Q: The target is an SRPBCC family protein from Bacteroidota: MNIETNHQLINANQEEVYNFLMDMNNFKQLFPQDKIDNWESTKENCTMKVKSMGSFGLKRVASTANSLIYLDSYGKTPFKFTLNIFLSEKESNSCETYLVFEGDINPFMKMMIEKPLSDFFNSLVKRLAKIHL

The starting antibody Fv, numbered sequentially along each chain, is: VH: EVQLVQSGAEVKKPGESLKISCKGSGYISRFPRIAWVRQMPGKGLEWMGMIFLHVSVARYSPSFQGQVTISADKSITTAYLQWSSLKASDTAMYYCARETVTRGYALDYWGQGTLVTVSS VL: DIVMTQTPLSSPVTLGQPASISCRSSQSLQYSDGNNYLSWLQQRPGQPPRLLIYKASTRASGVPDRFSGSGAGTDFTLKISRVEAEDVGVYYCMQNLDEPYTFGGGTKVEIK

In silico complex, binder last:
């Protein structure tokens, strides 16, 4: 299953957005606080409980300075997945950001979760745009 | 149809450098992971390491850390395995293979292999 | 590193008869999603390896249904229900749970 979010314009330059996302303690701000519990994080990973779905986690496994952050599923998760964060400079003080998800999800589960998960990832990029960096 | 096409067989002397290639074609994944696997003559398989092709970041088995360099050119969908100074013990068949999250990082497509012979 | 142990080392078999290959890991290959990250590979003489089974029991595309994988945790089995001449070769188990990924020592299947 593959999901690409909307490409979101962020009012910060590429380096500022990259540095913010390279510290995974900052990821807490991207998730809806009323839907997560048991948040734990380091600079390189995070774990949480999503109220309706169970345990999730992300770890950074690779990056390209200012342009890409590559995350894998981490800890207890209902499926294995990857999440790539793409960044590109649009103008001197703005950055275009989007997420690409690729997951090991059976066809039955895909039918149930594809739309909610797409909405969830799109909400993450929207929340990022609201954060003053 | 996914294909991994490797560079041809090499005959080398100890101390020479070498760089072999693995080119992907067809739909190999938006974010391919390419592993290198060694098979010494008459022996089993050894995972040497892998590269995240789209970001050119390599990870190595501890047994191969510092022994080889894994690199990529994403513009031509190509991974490389290279030695700065070959030893006779480097004589082996070298395979590249794709790892994919959707198959639990199993090696689902394999190159044809590159035979490297190092002798004086 | 996760150590993978295969038995038998060699499996001579009569055409049309079953073959069974065992693979044991030094620690559980089960992940929190319930899947067991164990692959089976076939290497025919003079050919590259080919994926047969992934996640312990799922056949890869194009693999005949006479090949089946089973097991969980630390103990896994590959079965060939009726061995054909084209099944001659070396079979490897591989764990895909933790890096470095590791292989069993191989089992040679041959016609007697």
């Amino acid at each position: 299953m593959n999901i690409e979010t909307n490409h979101q314009l962020i009012n910060a330059n590429q380096e500022e957005v990259y540095n913010f996302l390279m510290d995974m303690n900052n990821f807490k701000q991207l998730f809806p606080q009323d839907k997560i519990d048991n948040w734990e994080s380091t600079k390189e990973n995070c774990t949480m409980k999503v109220k309706s779905m169970g345990s999730f986690g992300l770890k950074r496994v690779a990056s390209t300075a200012n342009s890409l952050i590559y995350l894998d599923s981490y800890g207890k998760t209902p499926f294995k997945f990857t999440l790539n964060i793409f960044l590109s400079e649009k103008e001197s003080n703005s950055c275009e950001t989007y997420l690409v998800f690729e997951g090991d999800i059976n066809p039955f589960m895909k039918m149930m979760i594809e739309k909610p998960l797409s909405d969830f990832f799109n909400s993450l990029v929207k929340r990022l745009a609201k954060i003053h960096l | 149809e996914v294909q991994l096409v490797q560079s041809g067989a090499e005959v080398k002397k100890p101390g020479e450098s070498l760089k072999i290639s693995c080119k992907g074609s067809g739909y190999i994944s938006r974010f391919p992971r390419i592993a290198w696997v060694r098979q010494m003559p008459g022996k089993g398989l050894e995972w040497m390491g892998m590269i995240f092709l789209h970001v050119s970041v390599a990870r190595y088995s501890p047994s191969f850390q510092g022994q080889v360099t894994i690199s990529a050119d994403k513009s031509i969908t190509t991974a490389y395995l290279q030695w700065s100074s070959l030893k006779a013990s480097d004589t082996a068949m070298y395979y590249c293979a794709r790892e994919t999250v959707t198959r639990g990082y199993a090696l689902d497509y394999w190159g044809q292999g590159t035979l490297v012979t190092v002798s004086s | 590193d996760i150590v993978m142990t295969q038995t038998p080392l060699s499996s001579p078999v009569t055409l049309g008869q079953p073959a069974s290959i065992s693979c044991r890991s030094s620690q559980s290959l089960q992940y929190s999603d319930g899947n067991n990250y164990l692959s089976w590979l076939q290497q025919r003489p003079g050919q590259p390896p080919r994926l047969l089974i992934y996640k312990a029991s799922t056949r890869a595309s194009g693999v005949p249904d006479r090949f089946s994988g089973s097991g969980a945790g630390t103990d896994f089995t590959l079965k060939i229900s009726r061995v054909e001449a084209e099944d001659v070769g070396v079979y490897y188990c591989m764990q895909n749970l933790d890096e470095p990924y590791t292989f069993g020592g191989g089992t040679k299947v041959e016609i007697k």

A: Every structure and outcome here is a computed prediction, not a measurement.

Q: Could VH T102L + VL Y31W strengthen binding?

A: Yes, it is predicted to, and the variant becomes the working design. VL Y31, in CDR-L1, hydrogen-bonds to the target's G75 backbone and rests against K80. Tryptophan trades that bond for broader contact with target loop residues T77, F79 and K80. In CDR-H3, VH T102 lies against target E102, whereas leucine only grazes M1, G103 and D104. The larger ring plausibly suits the loop, but neither edit can be credited alone.

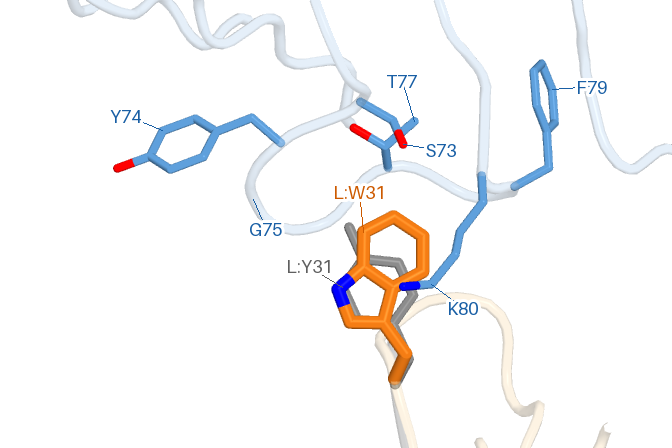
VL Y31W near target T77, F79 and K80, with the old side chain gray, the new one orange and target residues blue. Dashes in these pictures mark polar contacts in a single prediction; the text goes by what most predictions agree on, which may be fewer bonds.

Q: What is VH F31K + VH R33W likely to do to binding?

A: It is expected to diminish it greatly. In CDR-H1, VH F31 covers target strand residues N84, F86 and V100, while VH R33 hydrogen-bonds to target Y70 and forms a salt bridge with D72. The variant cannot be placed reliably, so its contacts are unknown. Putting a charge on a largely hydrophobic patch while removing a charge pair is a plausible cause.

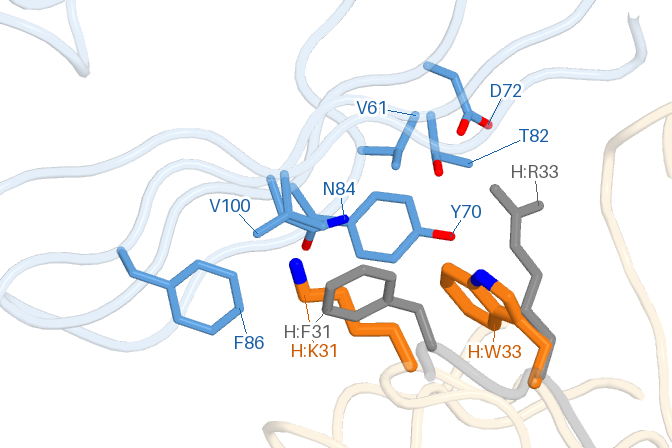
VH F31K + VH R33W laid onto the earlier design's pose, near target Y70, D72, N84, F86 and V100.

Q: I'm deciding whether to order VL D33L + VL N96D. Does it bind better or worse than the working design?

A: Worse; predicted binding drops. VL D33 touches target P78 and F79, though it sits near the like-charged D104. Leucine removes that repulsion but makes no lasting contact. In CDR-L3, VL 96 goes from brushing target K80 to a backbone hydrogen bond with it, while VL S32 loses its bond to target G75. The losses along the loop may outweigh the gains.

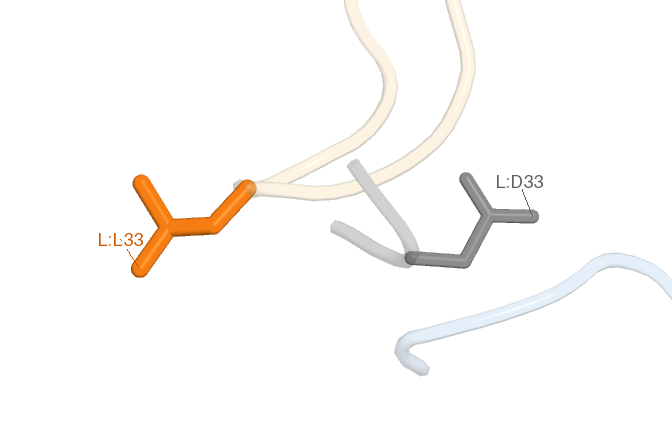
VL D33L, with the old binder laid onto the new pose and no target residue close enough to draw.

Q: Is VH F31Q + VL D33Y a gain-of-affinity pair?

A: No, it reduces predicted affinity. Glutamine hydrogen-bonds to target N84 but gives up the phenylalanine's contacts with F86 and V100. The tyrosine keeps target P78 and reaches M109 instead of F79. Lost hydrophobic contact may matter, though this round cannot separate the edits.

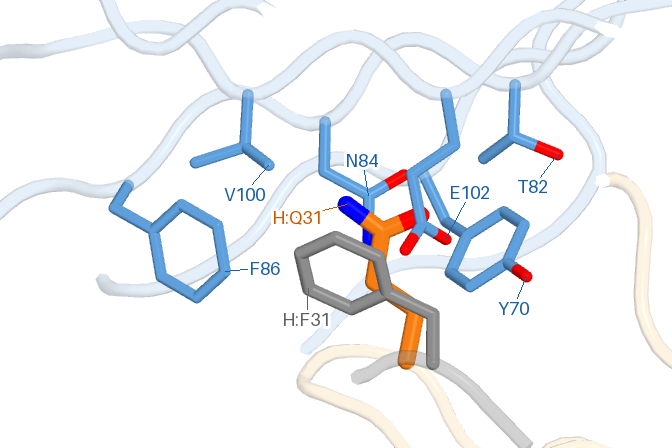
VH F31Q near target N84, F86 and V100.

Q: I need a binder at least as good as the working design. Does VH V57Y + VL Y37K clear that bar?

A: No, it is predicted to fall far short. VH V57 in CDR-H2 sits against target A62, and VL Y37 in CDR-L1 against target K80. No trustworthy binding arrangement emerges for the variant. Tyrosine may be too bulky beside A62, and lysine may repel K80.

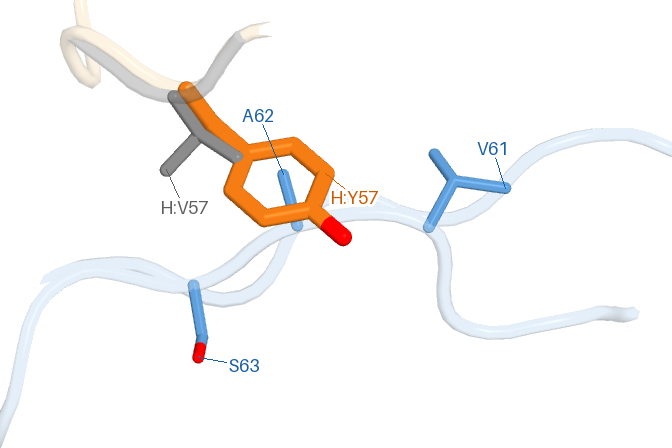
VH V57Y near target V61, A62 and S63.

Q: Is VH F31N tolerated without loss of affinity?

A: No, predicted affinity falls sharply. Asparagine hydrogen-bonds to target Y70 and N84 but leaves F86 and V100, which the phenylalanine covers. As a lone edit, it suggests that polar bonds cannot replace the ring's hydrophobic contact here.

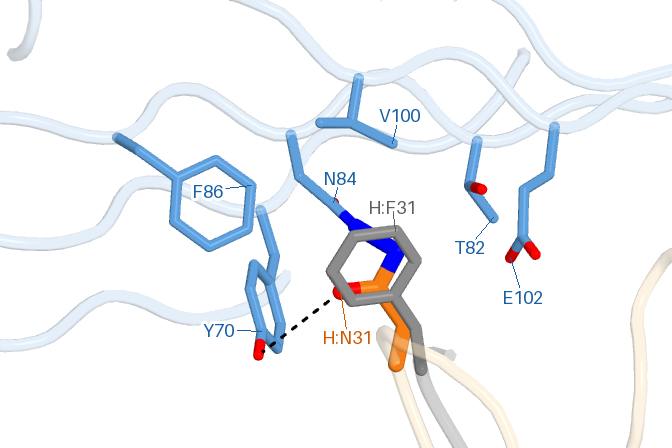
VH F31N near target Y70, N84, F86 and V100.

Q: Could VH P32A boost binding?

A: No, predicted binding weakens. Neither residue contacts the target consistently, but neighbouring VH F31 shifts, losing target F86 and gaining Y70, T82 and E102. Proline's rigidity may hold CDR-H1 in a useful shape.

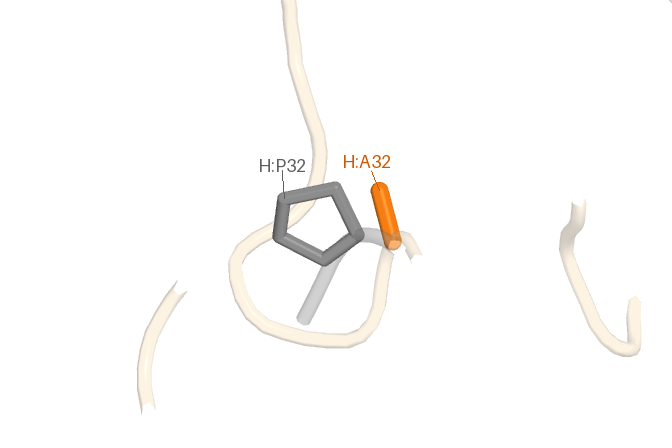
VH P32A, with no target residue close enough to draw.

Q: What is VH F52Y likely to do?

A: Little change is predicted, so the working design stands. Both rings at this CDR-H2 position lie against target V61 and Y70. Tyrosine lets go of target A62, which VH V55 picks up, so the added hydroxyl seems to be accommodated without benefit.

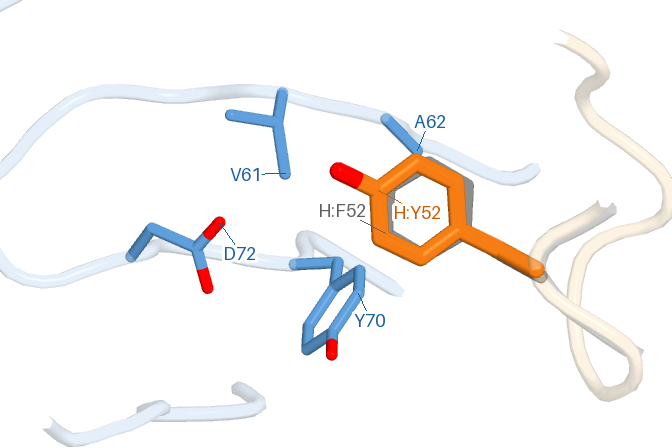
VH F52Y near target V61, A62 and Y70.

Q: Would VH F31V + VL W31S bind better or worse?

A: Much worse, by prediction. Valine touches target Y70, N84 and F86 but no longer reaches V100. Serine only skims target K80, where tryptophan spans T77, F79 and K80. Both edits replace a large ring with a small side chain, probably burying less surface, and either could drive the loss.

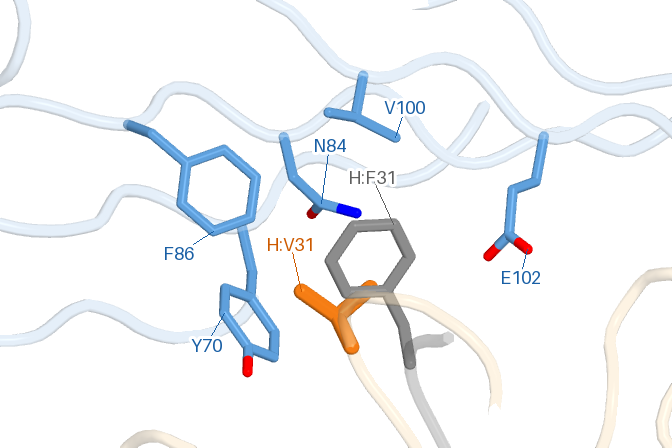
VH F31V near target Y70, N84, F86 and V100.

Q: Is VL D33V a gain-of-affinity edit?

A: No, modelled affinity drops steeply. Valine loses the aspartate's contacts with target P78 and F79. Next door, VL S32 loses target K76 and its bonds to the G75 and T77 backbones, although VL W31 gains bonds to T77. Aspartate may help position CDR-L1 in a way that a branched hydrophobic residue cannot.

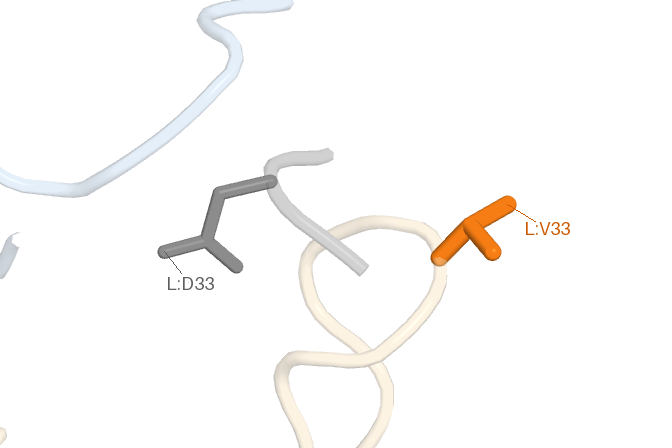
VL D33V, with the old binder laid onto the new pose and no target residue near enough to show.

Q: Does VH H54I at least match the working design?

A: Yes, it is predicted to surpass it by far, and it is carried forward. The CDR-H2 histidine touches target L68 and Y70 and hydrogen-bonds to N84. Isoleucine gives up that bond, keeps L68 and Y70, and adds F86, so a nonpolar side chain appears to suit this hydrophobic cluster better. Elsewhere, VH S29 and VH R30 gain hydrogen bonds to target E102, and VH F31 gains target Y70.

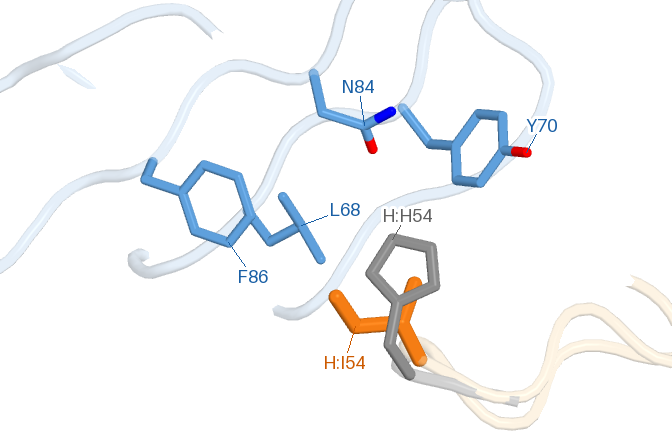
VH H54I near target L68, Y70, N84 and F86.

Q: Is VH V55A + VL N36S tolerated without loss of affinity?

A: Yes, and predicted affinity even improves, so both join the working design. VH V55 lies against target A62, S63 and L68, whereas alanine makes a backbone hydrogen bond to T64. VH F52 regains target A62, and VH L102 settles against target E102. The smaller side chain may let CDR-H2 sit closer. VL 36, in CDR-L1, makes no stable contact before or after, but could contribute indirectly.

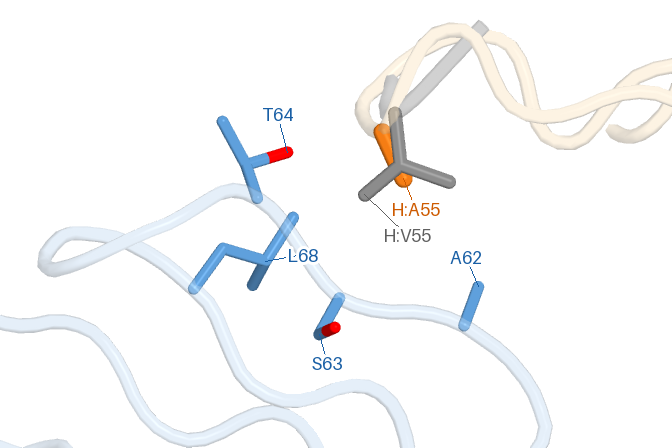
VH V55A near target A62, S63, T64 and L68.

Q: Could VH F52Y boost binding in this new background?

A: No, binding is expected to stay level, and the edit is not kept. Either ring contacts target V61, A62 and Y70. VH R33 loses its salt bridge to target D72, and the contacts don't explain why that costs so little.

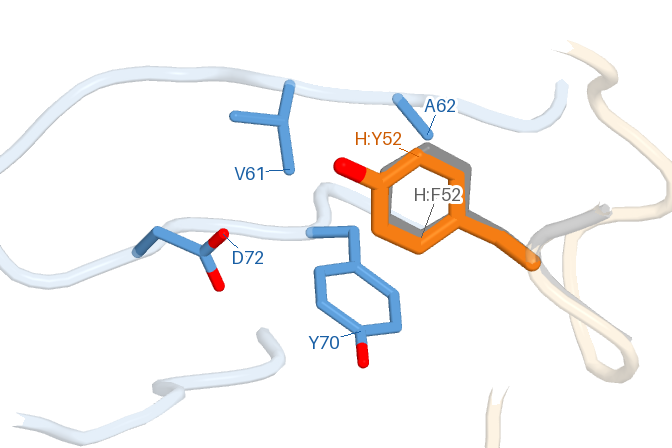
VH F52Y near target V61, A62, Y70 and D72.

Q: What is VH F52Y + VH Y105W likely to do to binding?

A: It is predicted to leave it about the same, so the working design is unchanged. VH Y52 keeps the phenylalanine's contacts and adds a hydrogen bond to target D72. In CDR-H3, VH Y105 only grazes target D72 and T82, while tryptophan rests on T82. These gains may be offset by losing the VH R33 salt bridge and the VH A55 bond to target T64.

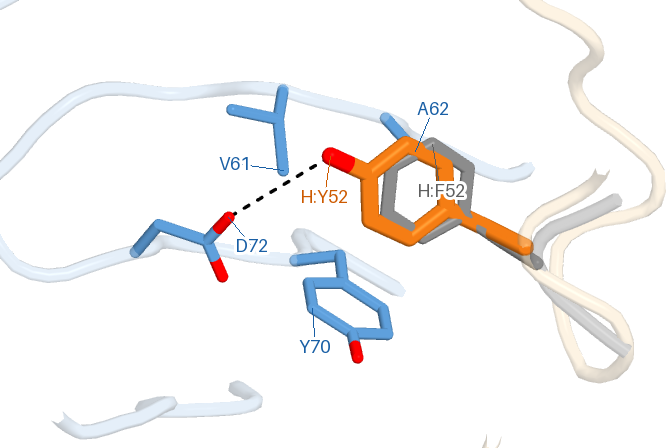
VH F52Y beside target V61, A62, Y70 and D72.

Q: If I order VH R30Y + VH F31L, should I expect better or worse binding?

A: Far worse is the prediction. Tyrosine reduces the arginine's salt bridge with target E4 to a hydrogen bond and loses the backbone bond to E102, though it touches F86 and V100. Leucine keeps target Y70 and N84 and adds T82, but loses F86, V100 and E102. VH I54 also leaves target Y70 and F86, suggesting that the pair disturbs the whole hydrophobic cluster.

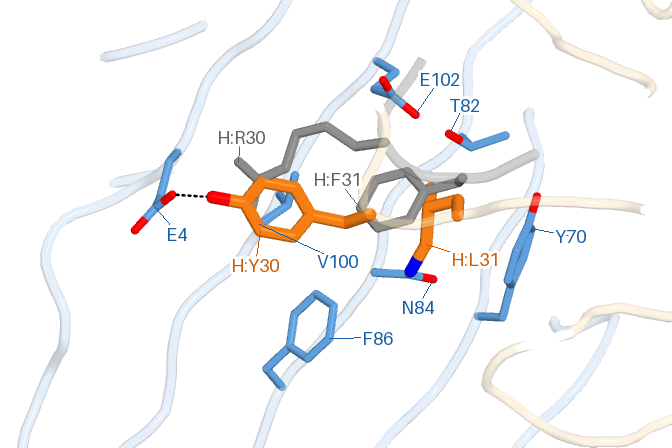
VH R30Y + VH F31L near target E4, Y70, F86, V100 and E102.

Q: Which design is best overall?

A: The one carrying VH H54I + VH V55A + VH T102L + VL Y31W + VL N36S, which has a confidently modelled interface and is predicted to bind far better than the start: VH: EVQLVQSGAEVKKPGESLKISCKGSGYISRFPRIAWVRQMPGKGLEWMGMIFLIASVARYSPSFQGQVTISADKSITTAYLQWSSLKASDTAMYYCARETVLRGYALDYWGQGTLVTVSS VL: DIVMTQTPLSSPVTLGQPASISCRSSQSLQWSDGNSYLSWLQQRPGQPPRLLIYKASTRASGVPDRFSGSGAGTDFTLKISRVEAEDVGVYYCMQNLDEPYTFGGGTKVEIK

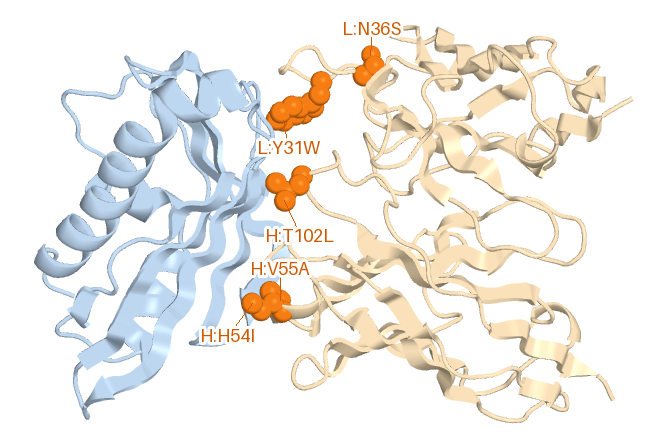
The whole final complex, with the target pale blue, the binder pale orange and side chains that differ from the start as orange spheres.

Q: What does this target want from a binder?

A: The predictions favor hydrophobic cover over target strand residues L68, Y70, F86 and V100, supplied by phenylalanine at VH 31 and isoleucine at VH 54. Nearby, VH 52 accepts phenylalanine or tyrosine, and VH 32 favors proline over alanine. Complementary charges surround this patch, pairing VH R30, VH R33 and VL K55 with target E4, D72 and D104 respectively, while VH V101 covers target K80 to T82.

Along the target's G75 to K80 loop, they favor aromatic rings at VL 31 and VL 37, with serine at VL 32 and aspartate at VL 33. Support for VL W31, and for a small residue at VH 55, comes only from paired edits.

They argue against trading the VH F31 ring for hydrogen bonds, and every variant that replaces it fares worse. They also disfavor making VL D33 hydrophobic, despite the like charge beside it.